The target is thiaminase II from Gammaproteobacteria.

Target sequence: MNHQDLINACQSEWQGYTEHEFVQQLAKGQLEQKAYLHYLKQDFLFLKQYARAYALAIYKAKTLTQMREAVPSVAALLESEIGHHVSYCSQWGITEADMEAETEDFGTVAYTRYVLDAGMTGELVDLYAALAPCAIGYA

Starting binder, the first reference: SRLIKILRRAMFLGRQMRPSFFLGGFFEDFPYGEVFKLSDEEWDRFEEENPEEAEEIEDEFEEFLIEHFGLPEEEVRRSRRRHR

Structure prediction before any mutation:
């Protein structure tokens, strides 16, 4: 049953519209919150794979200069971005252990594994081409 | 080229994960999302019918890869020359 079905059921029993309207808004807010919290957990899982992609960049690099250029990204993701994300999620009682236990959804798997596969089977340039959408999103 | 197809697929998949994926920096002359809505066949047809526009798009992406990731120009451009 989606949230629209729940809203429709409440409307058919309406008496004292203020109370029923309050219940409907609460149910809608809970569904929106669940979707947002799901997103936060998926973002944690994504950030781990993102760090792995830059580690793979170091492995695939052919020169010391190229290797060194990827090191700051690995460090920023593992030490800064994930740390801030875990701290941010704690406001809803979501722990790092909760997020580690979360199952990756299709979107998370599809994108992250596409990126890693491009690097594993191709060259460094292929890996970075697949990473480009992430690199633009926050810098 | 191979790199543009990789980018298009990555953008499509990335939007499944994050709906707000955004590439404004290297397609300023081209609307966000238009290139990424094309299938591989549709991109090949676009390139055949609009070779100068396709080349400009690829050049912008190659410049992004060089500047942002520090890749040597020769490695980036080598992938495009395979097309012969």
């Amino acid at each position: 049953m989606n949230h629209q079905d729940l809203i429709n059921a409440c409307q058919s029993e309406w008496q004292g519209y203020t109370e029923h309207e309050f219940v409907q808004q609460l149910a809608k807010g809970q569904l929106e919150q669940k979707a947002y919290l799901h997103y936060l957990k998926q973002d944690f899982l994504f950030l781990k794979q993102y760090a792995r992609a830059y580690a793979l960049a170091i492995y695939k690099a052919k020169t010391l200069t190229q290797m060194r250029e990827a090191v700051p990204s690995v460090a920023a993701l593992l030490e800064s971005e994930i740390g801030h994300h875990v701290s941010y999620c704690s406001q809803w009682g979501i722990t790092e252990a909760d997020m580690e236990a979360e199952t990756e959804d299709f979107g998370t798997v599809a994108y992250t594994r596409y990126v890693l596969d491009a690097g594993m089977t191709g060259e460094l340039v292929d890996l970075y081409a697949a990473l480009a959408p992430c690199a633009i999103g926050y810098a | 080229s191979r790199l543009i197809k990789i980018l298009r697929r990555a953008m499509f998949l990335g939007r499944q994960m994050r709906p707000s994926f955004f590439l404004g920096g290297f397609f300023e002359d081209f609307p966000y999302g238009e290139v990424f809505k094309l299938s591989d066949e549709e991109w090949d047809r676009f390139e055949e019918e609009n070779p100068e526009e396709a080349e400009e798009i690829e050049d912008e992406f190659e410049e992004f890869l060089i500047e942002h990731f520090g890749l040597p120009e020769e490695e980036v451009r080598r992938s495009r020359r395979r097309h012969r």

Every structure here is a model, and every effect is computed by comparing how favorably a structure prediction model scores the interfaces; nothing is measured.

### Mutant 1: positions 10, 13, 65 and 69

This mutant combines Ala10 to His, Leu13 to Phe, Leu65 to Ile and Phe69 to Asn. The predicted effect is strongly negative, and the reference stays as it is. In the reference, Ala10 and Leu13 on the binder's first helix both pack against target Tyr114, with Ala10 also meeting Ala130 and Pro133. On helix 5, Leu65 rests on target Tyr128, while Phe69 reaches Tyr54, Tyr128, Ala132 and Ala135. The mutant has no reliable predicted pose, so its new contacts cannot be read. Polar His and Asn probably suit these largely nonpolar surroundings poorly, but the four replacements cannot be separated.

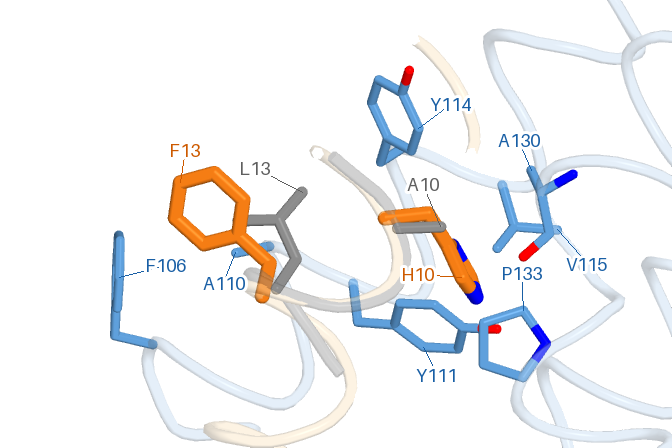
Ala10 to His and Leu13 to Phe, with the mutant laid onto the earlier pose near target Tyr111, Tyr114, Ala130 and Pro133; the old side chains are gray, the new ones orange and the target's residues blue. Here and below, any dashes link polar atoms that lie close in one sampled model; some don't hold up in repeat predictions, and the text doesn't count them.

### Mutant 2: position 10

Here Ala10 to Met is the only replacement. The modelled interaction gets much weaker, so Ala10 remains. Met10 does not lose its neighbors: it keeps target Tyr114, Ala130 and Pro133 and adds Tyr111 and Val115. However, the whole pose shifts, and binder Ile6 loses its packing on Tyr114. A likely reason is size: Ala fits closely between the helix and the target, and a longer side chain pushes the two out of register. More contacts at one position do not guarantee a better interface.

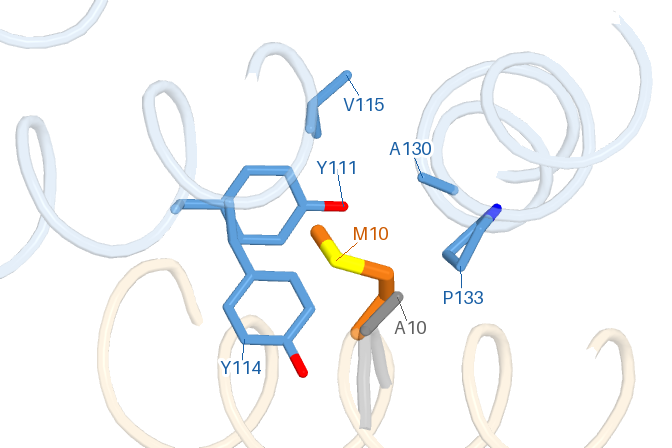
Ala10 to Met, with the old binder laid onto the new pose, beside target Tyr111, Tyr114, Val115, Ala130 and Pro133.

### Mutant 3: positions 5, 6, 22 and 72

Lys5 to Leu, Ile6 to Ala, Phe22 to Trp and Pro72 to Val arrive together. Again the predicted effect is strongly negative, and none is kept. Ile6, on helix 1, packs on target Tyr114, Asp126, Ala129 and Ala130; the smaller Ala6 only grazes Tyr114 and the two alanines. Position 5 remains marginal, position 22 has no steady contact either way, and Val72 loses a faint touch on Gln66. Elsewhere, Ala10 loses Pro133, and Phe61 and Phe64 lose Ala132, although Leu3 and Leu65 gain some packing. This suggests a looser nonpolar interface, without showing which replacement loosens it.

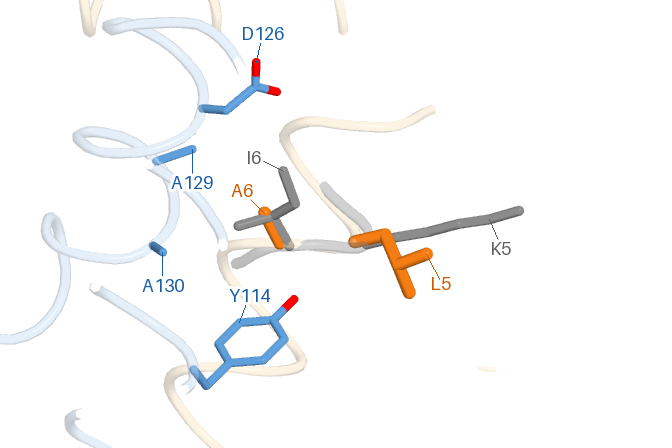
Ile6 to Ala and Lys5 to Leu, near target Tyr114, Asp126, Ala129 and Ala130.

### Mutant 4: position 79

Ser79 to Tyr is a single replacement on helix 6. The predicted effect is positive, and Tyr79 enters the reference. Ser79 has no steady contact with the target. Tyr79 packs on target Glu123, Val125 and Asp126 and hydrogen-bonds to Asp126. Tyr probably suits this mixed patch because it offers both a broad aromatic ring and a polar hydroxyl group. Small gains appear elsewhere too: Arg18 hydrogen-bonds to Tyr138, Phe69 packs on Leu131, and Pro72 packs on Gln66.

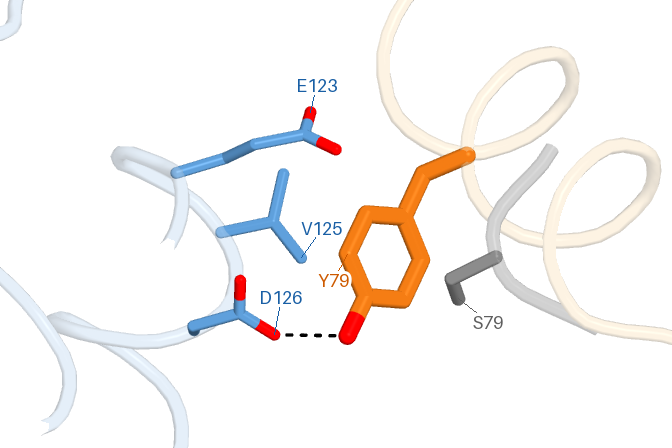
Ser79 to Tyr, with target Glu123, Val125 and Asp126.

### Mutant 5: position 79 again

Now the new Tyr79 changes to Asn. The modelled interaction gets weaker, and Tyr79 stays. Asn79 makes no steady contact, so the packing on target Glu123, Val125 and Asp126 disappears along with the hydrogen bond. The pose also shifts: binder Arg78 forms a salt bridge with Glu123 while Arg82 loses its own, and Pro72 leaves Gln66. Asn is polar like Tyr but smaller and not aromatic, which suggests that polarity alone is not enough here.

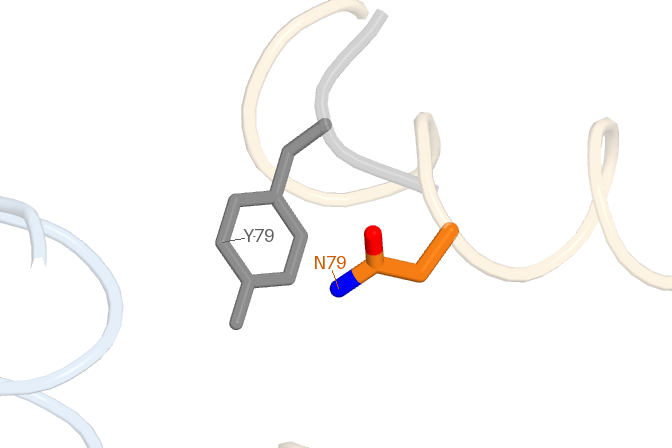
Tyr79 to Asn, with the old binder laid onto the new pose; no target residue is close enough to be drawn.

### Mutant 6: positions 6, 17, 69 and 79

The set is Ile6 to Met, Met17 to Thr, Phe69 to Gln and Tyr79 to Ile. With all four in place, the predicted effect is strongly negative, and the reference is unchanged. No trustworthy pose emerges, so only the old contacts can be described. Met17, near the end of helix 1, packs on target Phe46, Gly107, Thr108 and Tyr111. Phe69 sits among Tyr54, Tyr128, Leu131, Ala132 and Ala135. Replacing that aromatic ring with polar Gln plausibly hurts, but the blame cannot be assigned to one position.

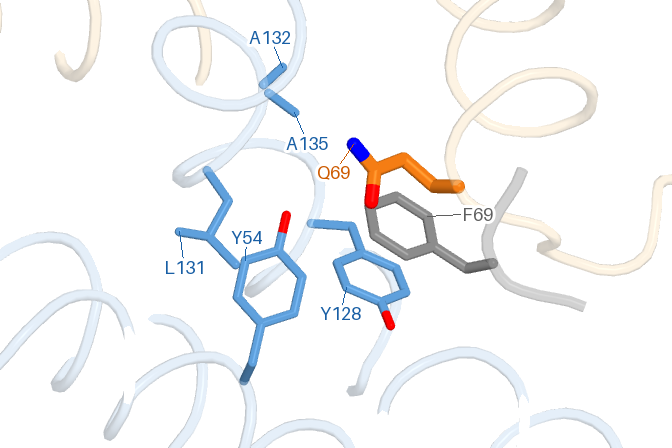
Phe69 to Gln, among target Tyr54, Tyr128, Leu131, Ala132 and Ala135.

### Mutant 7: positions 16, 17, 69 and 82

Gln16 to Asn, Met17 to Gly, Phe69 to Leu and Arg82 to Asn are made at once. The modelled interaction becomes much weaker, and all four are dropped. Gly17 only skims target Gly107 and Thr108, losing Phe46 and Tyr111. Leu69 keeps Ala132 alone, and Asn82 loses the salt bridge with Glu123. In the shifted pose, Phe61 and Phe64 also lose packing, while Arg78 comes close to target Lys62, which has the same charge. Leu69 is still nonpolar, so the lost contacts may reflect its smaller size, though the other replacements confuse the picture.

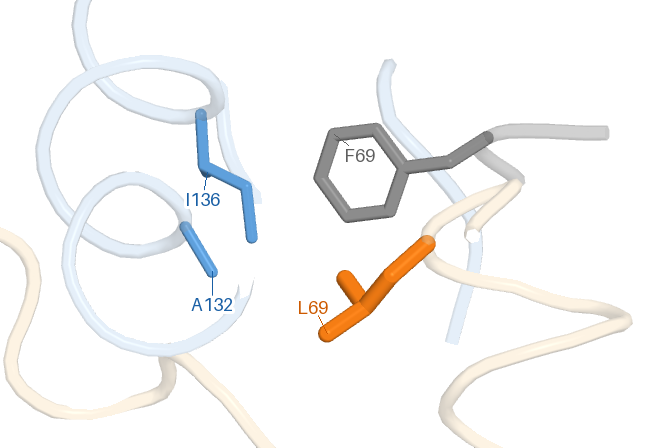
Phe69 to Leu, with the old binder laid onto the new pose, near target Ala132 and Ile136.

### Mutant 8: positions 6, 14, 32 and 73

Ile6 to Thr, Gly14 to Phe, Tyr32 to Phe and Glu73 to Ala form the next combination. Its predicted effect is positive, and all four join the reference. Thr6 keeps target Ala129 and Ala130 but gives up Tyr114 and Asp126. Gly14 merely brushes Tyr111, whereas Phe14 packs on Tyr111, Pro133, Cys134 and Tyr138. Phe32 gains packing on Ile136, as does the unchanged Phe30; position 73 makes no steady contact before or after. The added aromatic surface at 14 and 32 probably outweighs what is lost at 6, but no mutant tests these replacements singly.

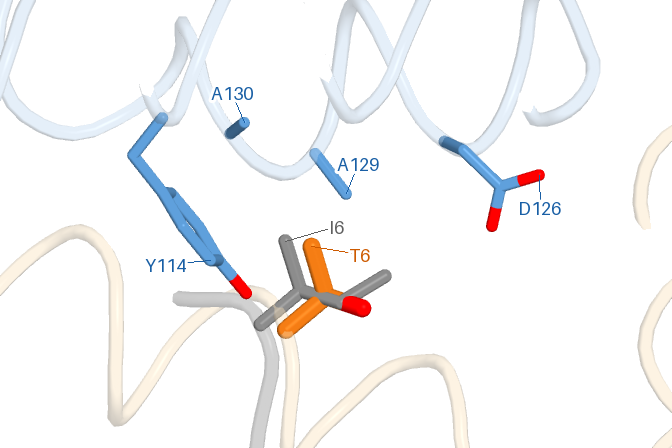
Ile6 to Thr, near target Tyr114, Asp126, Ala129 and Ala130.

### Mutant 9: position 26

Phe26 to Tyr adds a hydroxyl group to a loop residue. The predicted effect is close to zero, and Phe26 stays. Both side chains pack on target Ile136. They share an aromatic ring, which probably explains why the model hardly distinguishes them.

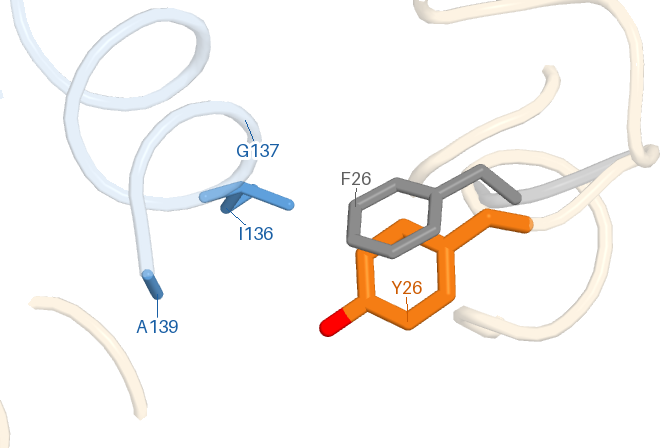
Phe26 to Tyr, near target Ile136, Gly137 and Ala139.

### Mutant 10: positions 14, 30, 75 and 79

Phe14 to Met, Phe30 to Met, Glu75 to Gln and Tyr79 to Ile are combined. The modelled interaction gets weaker, so the reference keeps its residues. Met14 holds target Tyr111, Pro133 and Cys134 but loses Tyr138, and Met30 loses Ile136. Gln75 retains the hydrogen bond to Gln66 without the packing on Val125. Ile79 still packs on Val125 but leaves Glu123 and Asp126, and Arg82 loses its salt bridge with Glu123. Ile has no polar group to hydrogen-bond with Asp126, a plausible part of the loss.

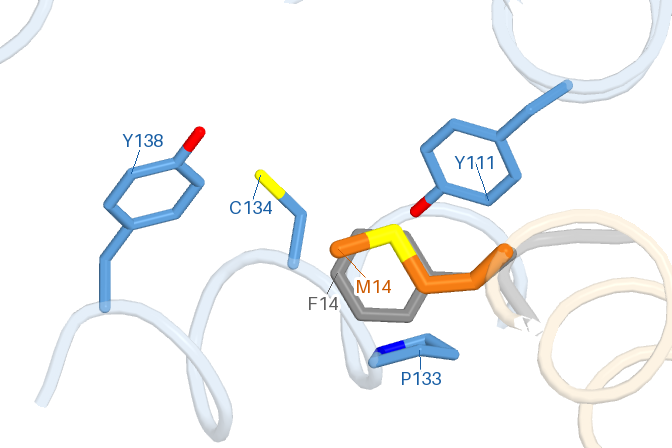
Phe14 to Met, beside target Tyr111, Pro133, Cys134 and Tyr138.

### Mutant 11: position 46

Binder Phe46 to Met changes a helix 4 residue, not the target's own Phe46. The predicted effect is essentially neutral, and the reference stands. Neither side chain has a steady contact with the target, which fits the result. The only noted difference is that binder Phe27 gains packing on target Gly137.

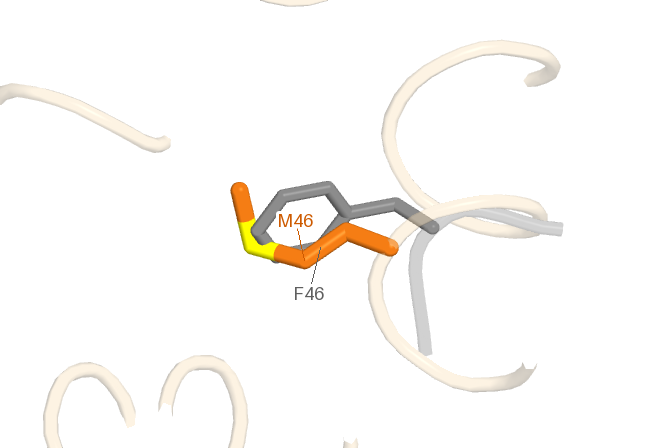
Binder Phe46 to Met, with no target residue close enough to be drawn.

### Mutant 12: positions 2, 6, 61 and 64

Arg2 to Tyr, Thr6 to Arg, Phe61 to Tyr and Phe64 to Asn come as a group. The predicted effect is negative, and none is carried forward. Tyr2 gives up the salt bridge with target Asp126, but Arg6 forms one, and also hydrogen-bonds to Tyr114 through both its side chain and its backbone. Meanwhile Tyr61 and Asn64 lose their steady packing on Ala129, Ala132 and Ile136, and Phe26, Phe27 and Phe32 leave Ile136. New polar contacts apparently do not repay this lost nonpolar packing.

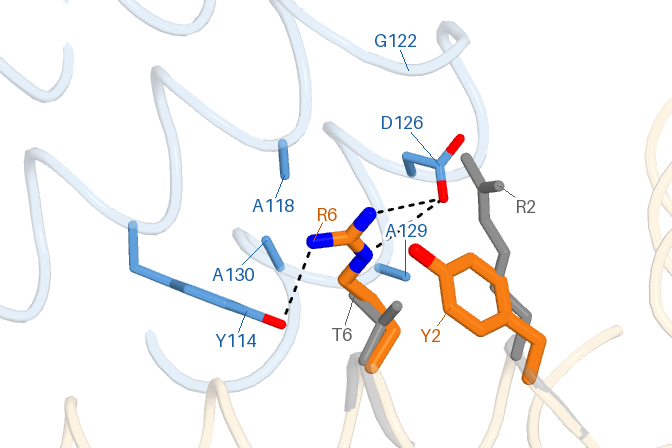
Thr6 to Arg and Arg2 to Tyr, near target Tyr114, Ala118, Asp126 and Ala129.

### Mutant 13: position 72

Pro72 to Asp places a negative charge in the loop before helix 6. The modelled interaction is about as strong as before, and Pro72 remains. Pro72 packs on target Gln66; Asp72 barely reaches it. This contact probably contributes little.

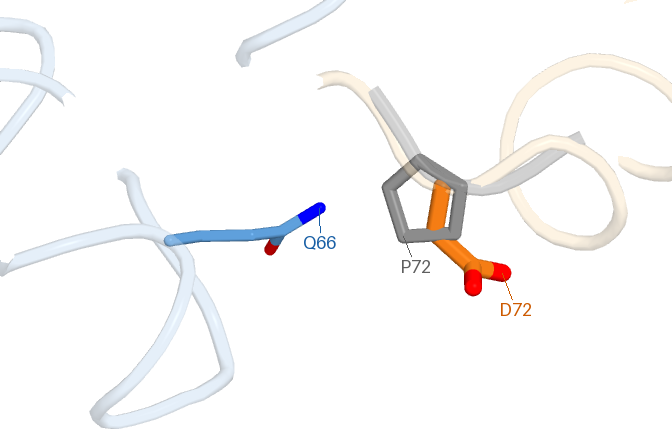
Pro72 to Asp, next to target Gln66.

### Mutant 14: position 29

Asp29 to Glu lengthens an acidic loop residue. There is no meaningful predicted change, and Asp29 is retained. Neither residue touches the target steadily, and the charge is the same, so a neutral result is unsurprising. Binder Phe27 picks up packing on Gly137.

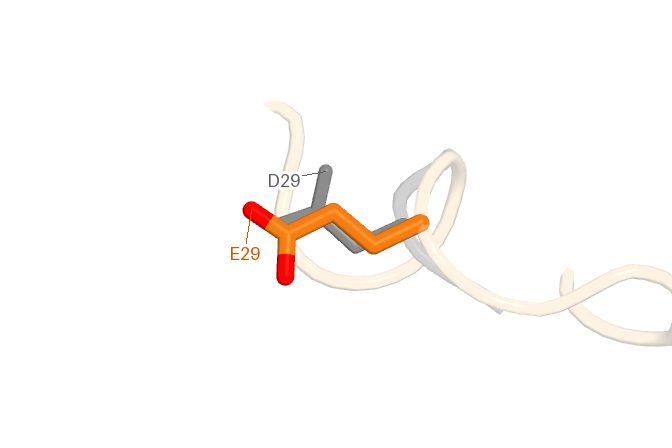
Asp29 to Glu, with no target residue close enough to be drawn.

### Mutant 15: position 82

Arg82 to Asn is tested alone on helix 6. The predicted effect is again near neutral, and Arg82 stays. The salt bridge with target Glu123 is gone, and Tyr79 no longer packs on that residue. Glu75 loses its hydrogen bond to Gln66, while the backbone of Gly70 gains one. The salt bridge therefore appears dispensable in this setting.

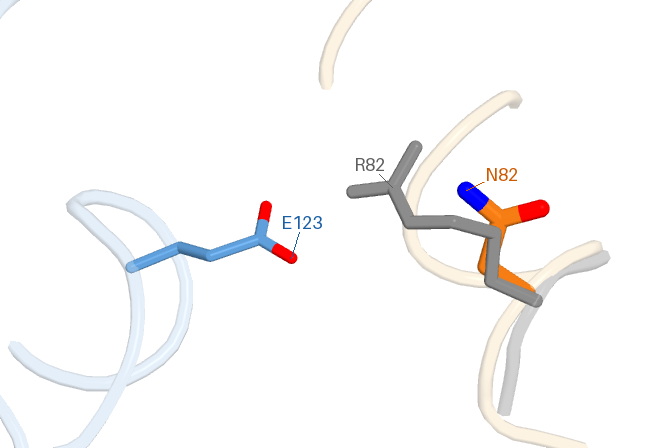
Arg82 to Asn, near target Glu123.

### Mutant 16: position 27

Phe27 to Glu swaps an aromatic loop residue for a charged one. The modelled interaction hardly changes, and Phe27 is kept. Glu27 loses target Ile136, and Phe32 leaves it too, but Pro31 moves into contact. Other nonpolar binder residues near Ile136 probably cushion the loss.

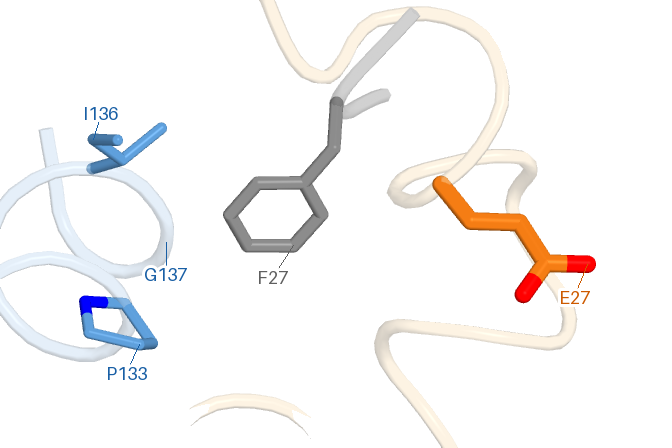
Phe27 to Glu, near target Pro133, Ile136 and Gly137.

### The final design

The best design overall is mutant 8, which carries Tyr79 from mutant 4 plus Thr6, Phe14, Phe32 and Ala73. Its predicted interaction is much stronger than that of the starting binder.

Final binder: SRLIKTLRRAMFLFRQMRPSFFLGGFFEDFPFGEVFKLSDEEWDRFEEENPEEAEEIEDEFEEFLIEHFGLPAEEVRRYRRRHR

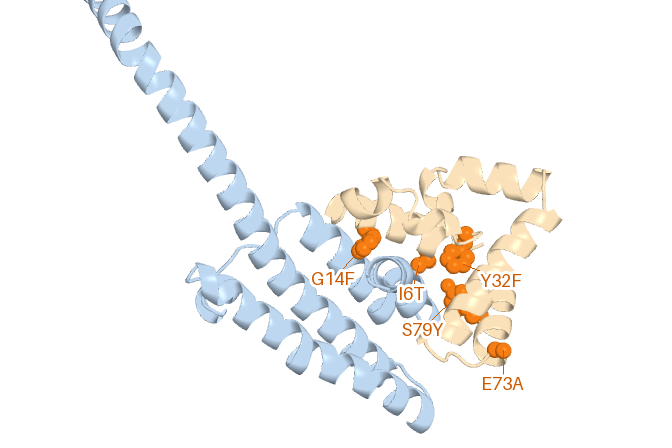
The whole final complex, with the target pale blue, the binder pale orange and the side chains that differ from the start shown as orange spheres.

### What this target wants from a binder

The predictions favor a largely nonpolar interface with a few well-placed polar contacts. On helix 1, position 10 favors small Ala: Met alone is strongly unfavorable, and His fails within a group. Phe14 and Met17 appear to want nonpolar bulk, though both are tested only in combinations. Position 6 tolerates Thr in the best design, but its own preference remains unresolved.

On helix 5, the predictions favor keeping Phe61, Phe64 and especially Phe69 against the target's alanine-rich surface. Every group that replaces Phe69, whether with Asn, Gln or Leu, does much worse, although no mutant isolates it.

The clearest single lesson is at position 79, where Tyr improves on Ser and Asn reverses the gain. It meets Val125 and Asp126 with both ring and hydroxyl. Around Ile136, aromatic loop residues are useful but partly interchangeable. Changes at 27, 72 and 82 alone are nearly neutral, so they offer freedom more than gain. What to avoid is oversized side chains at position 10, and polar replacements that sacrifice the nonpolar core of the interface.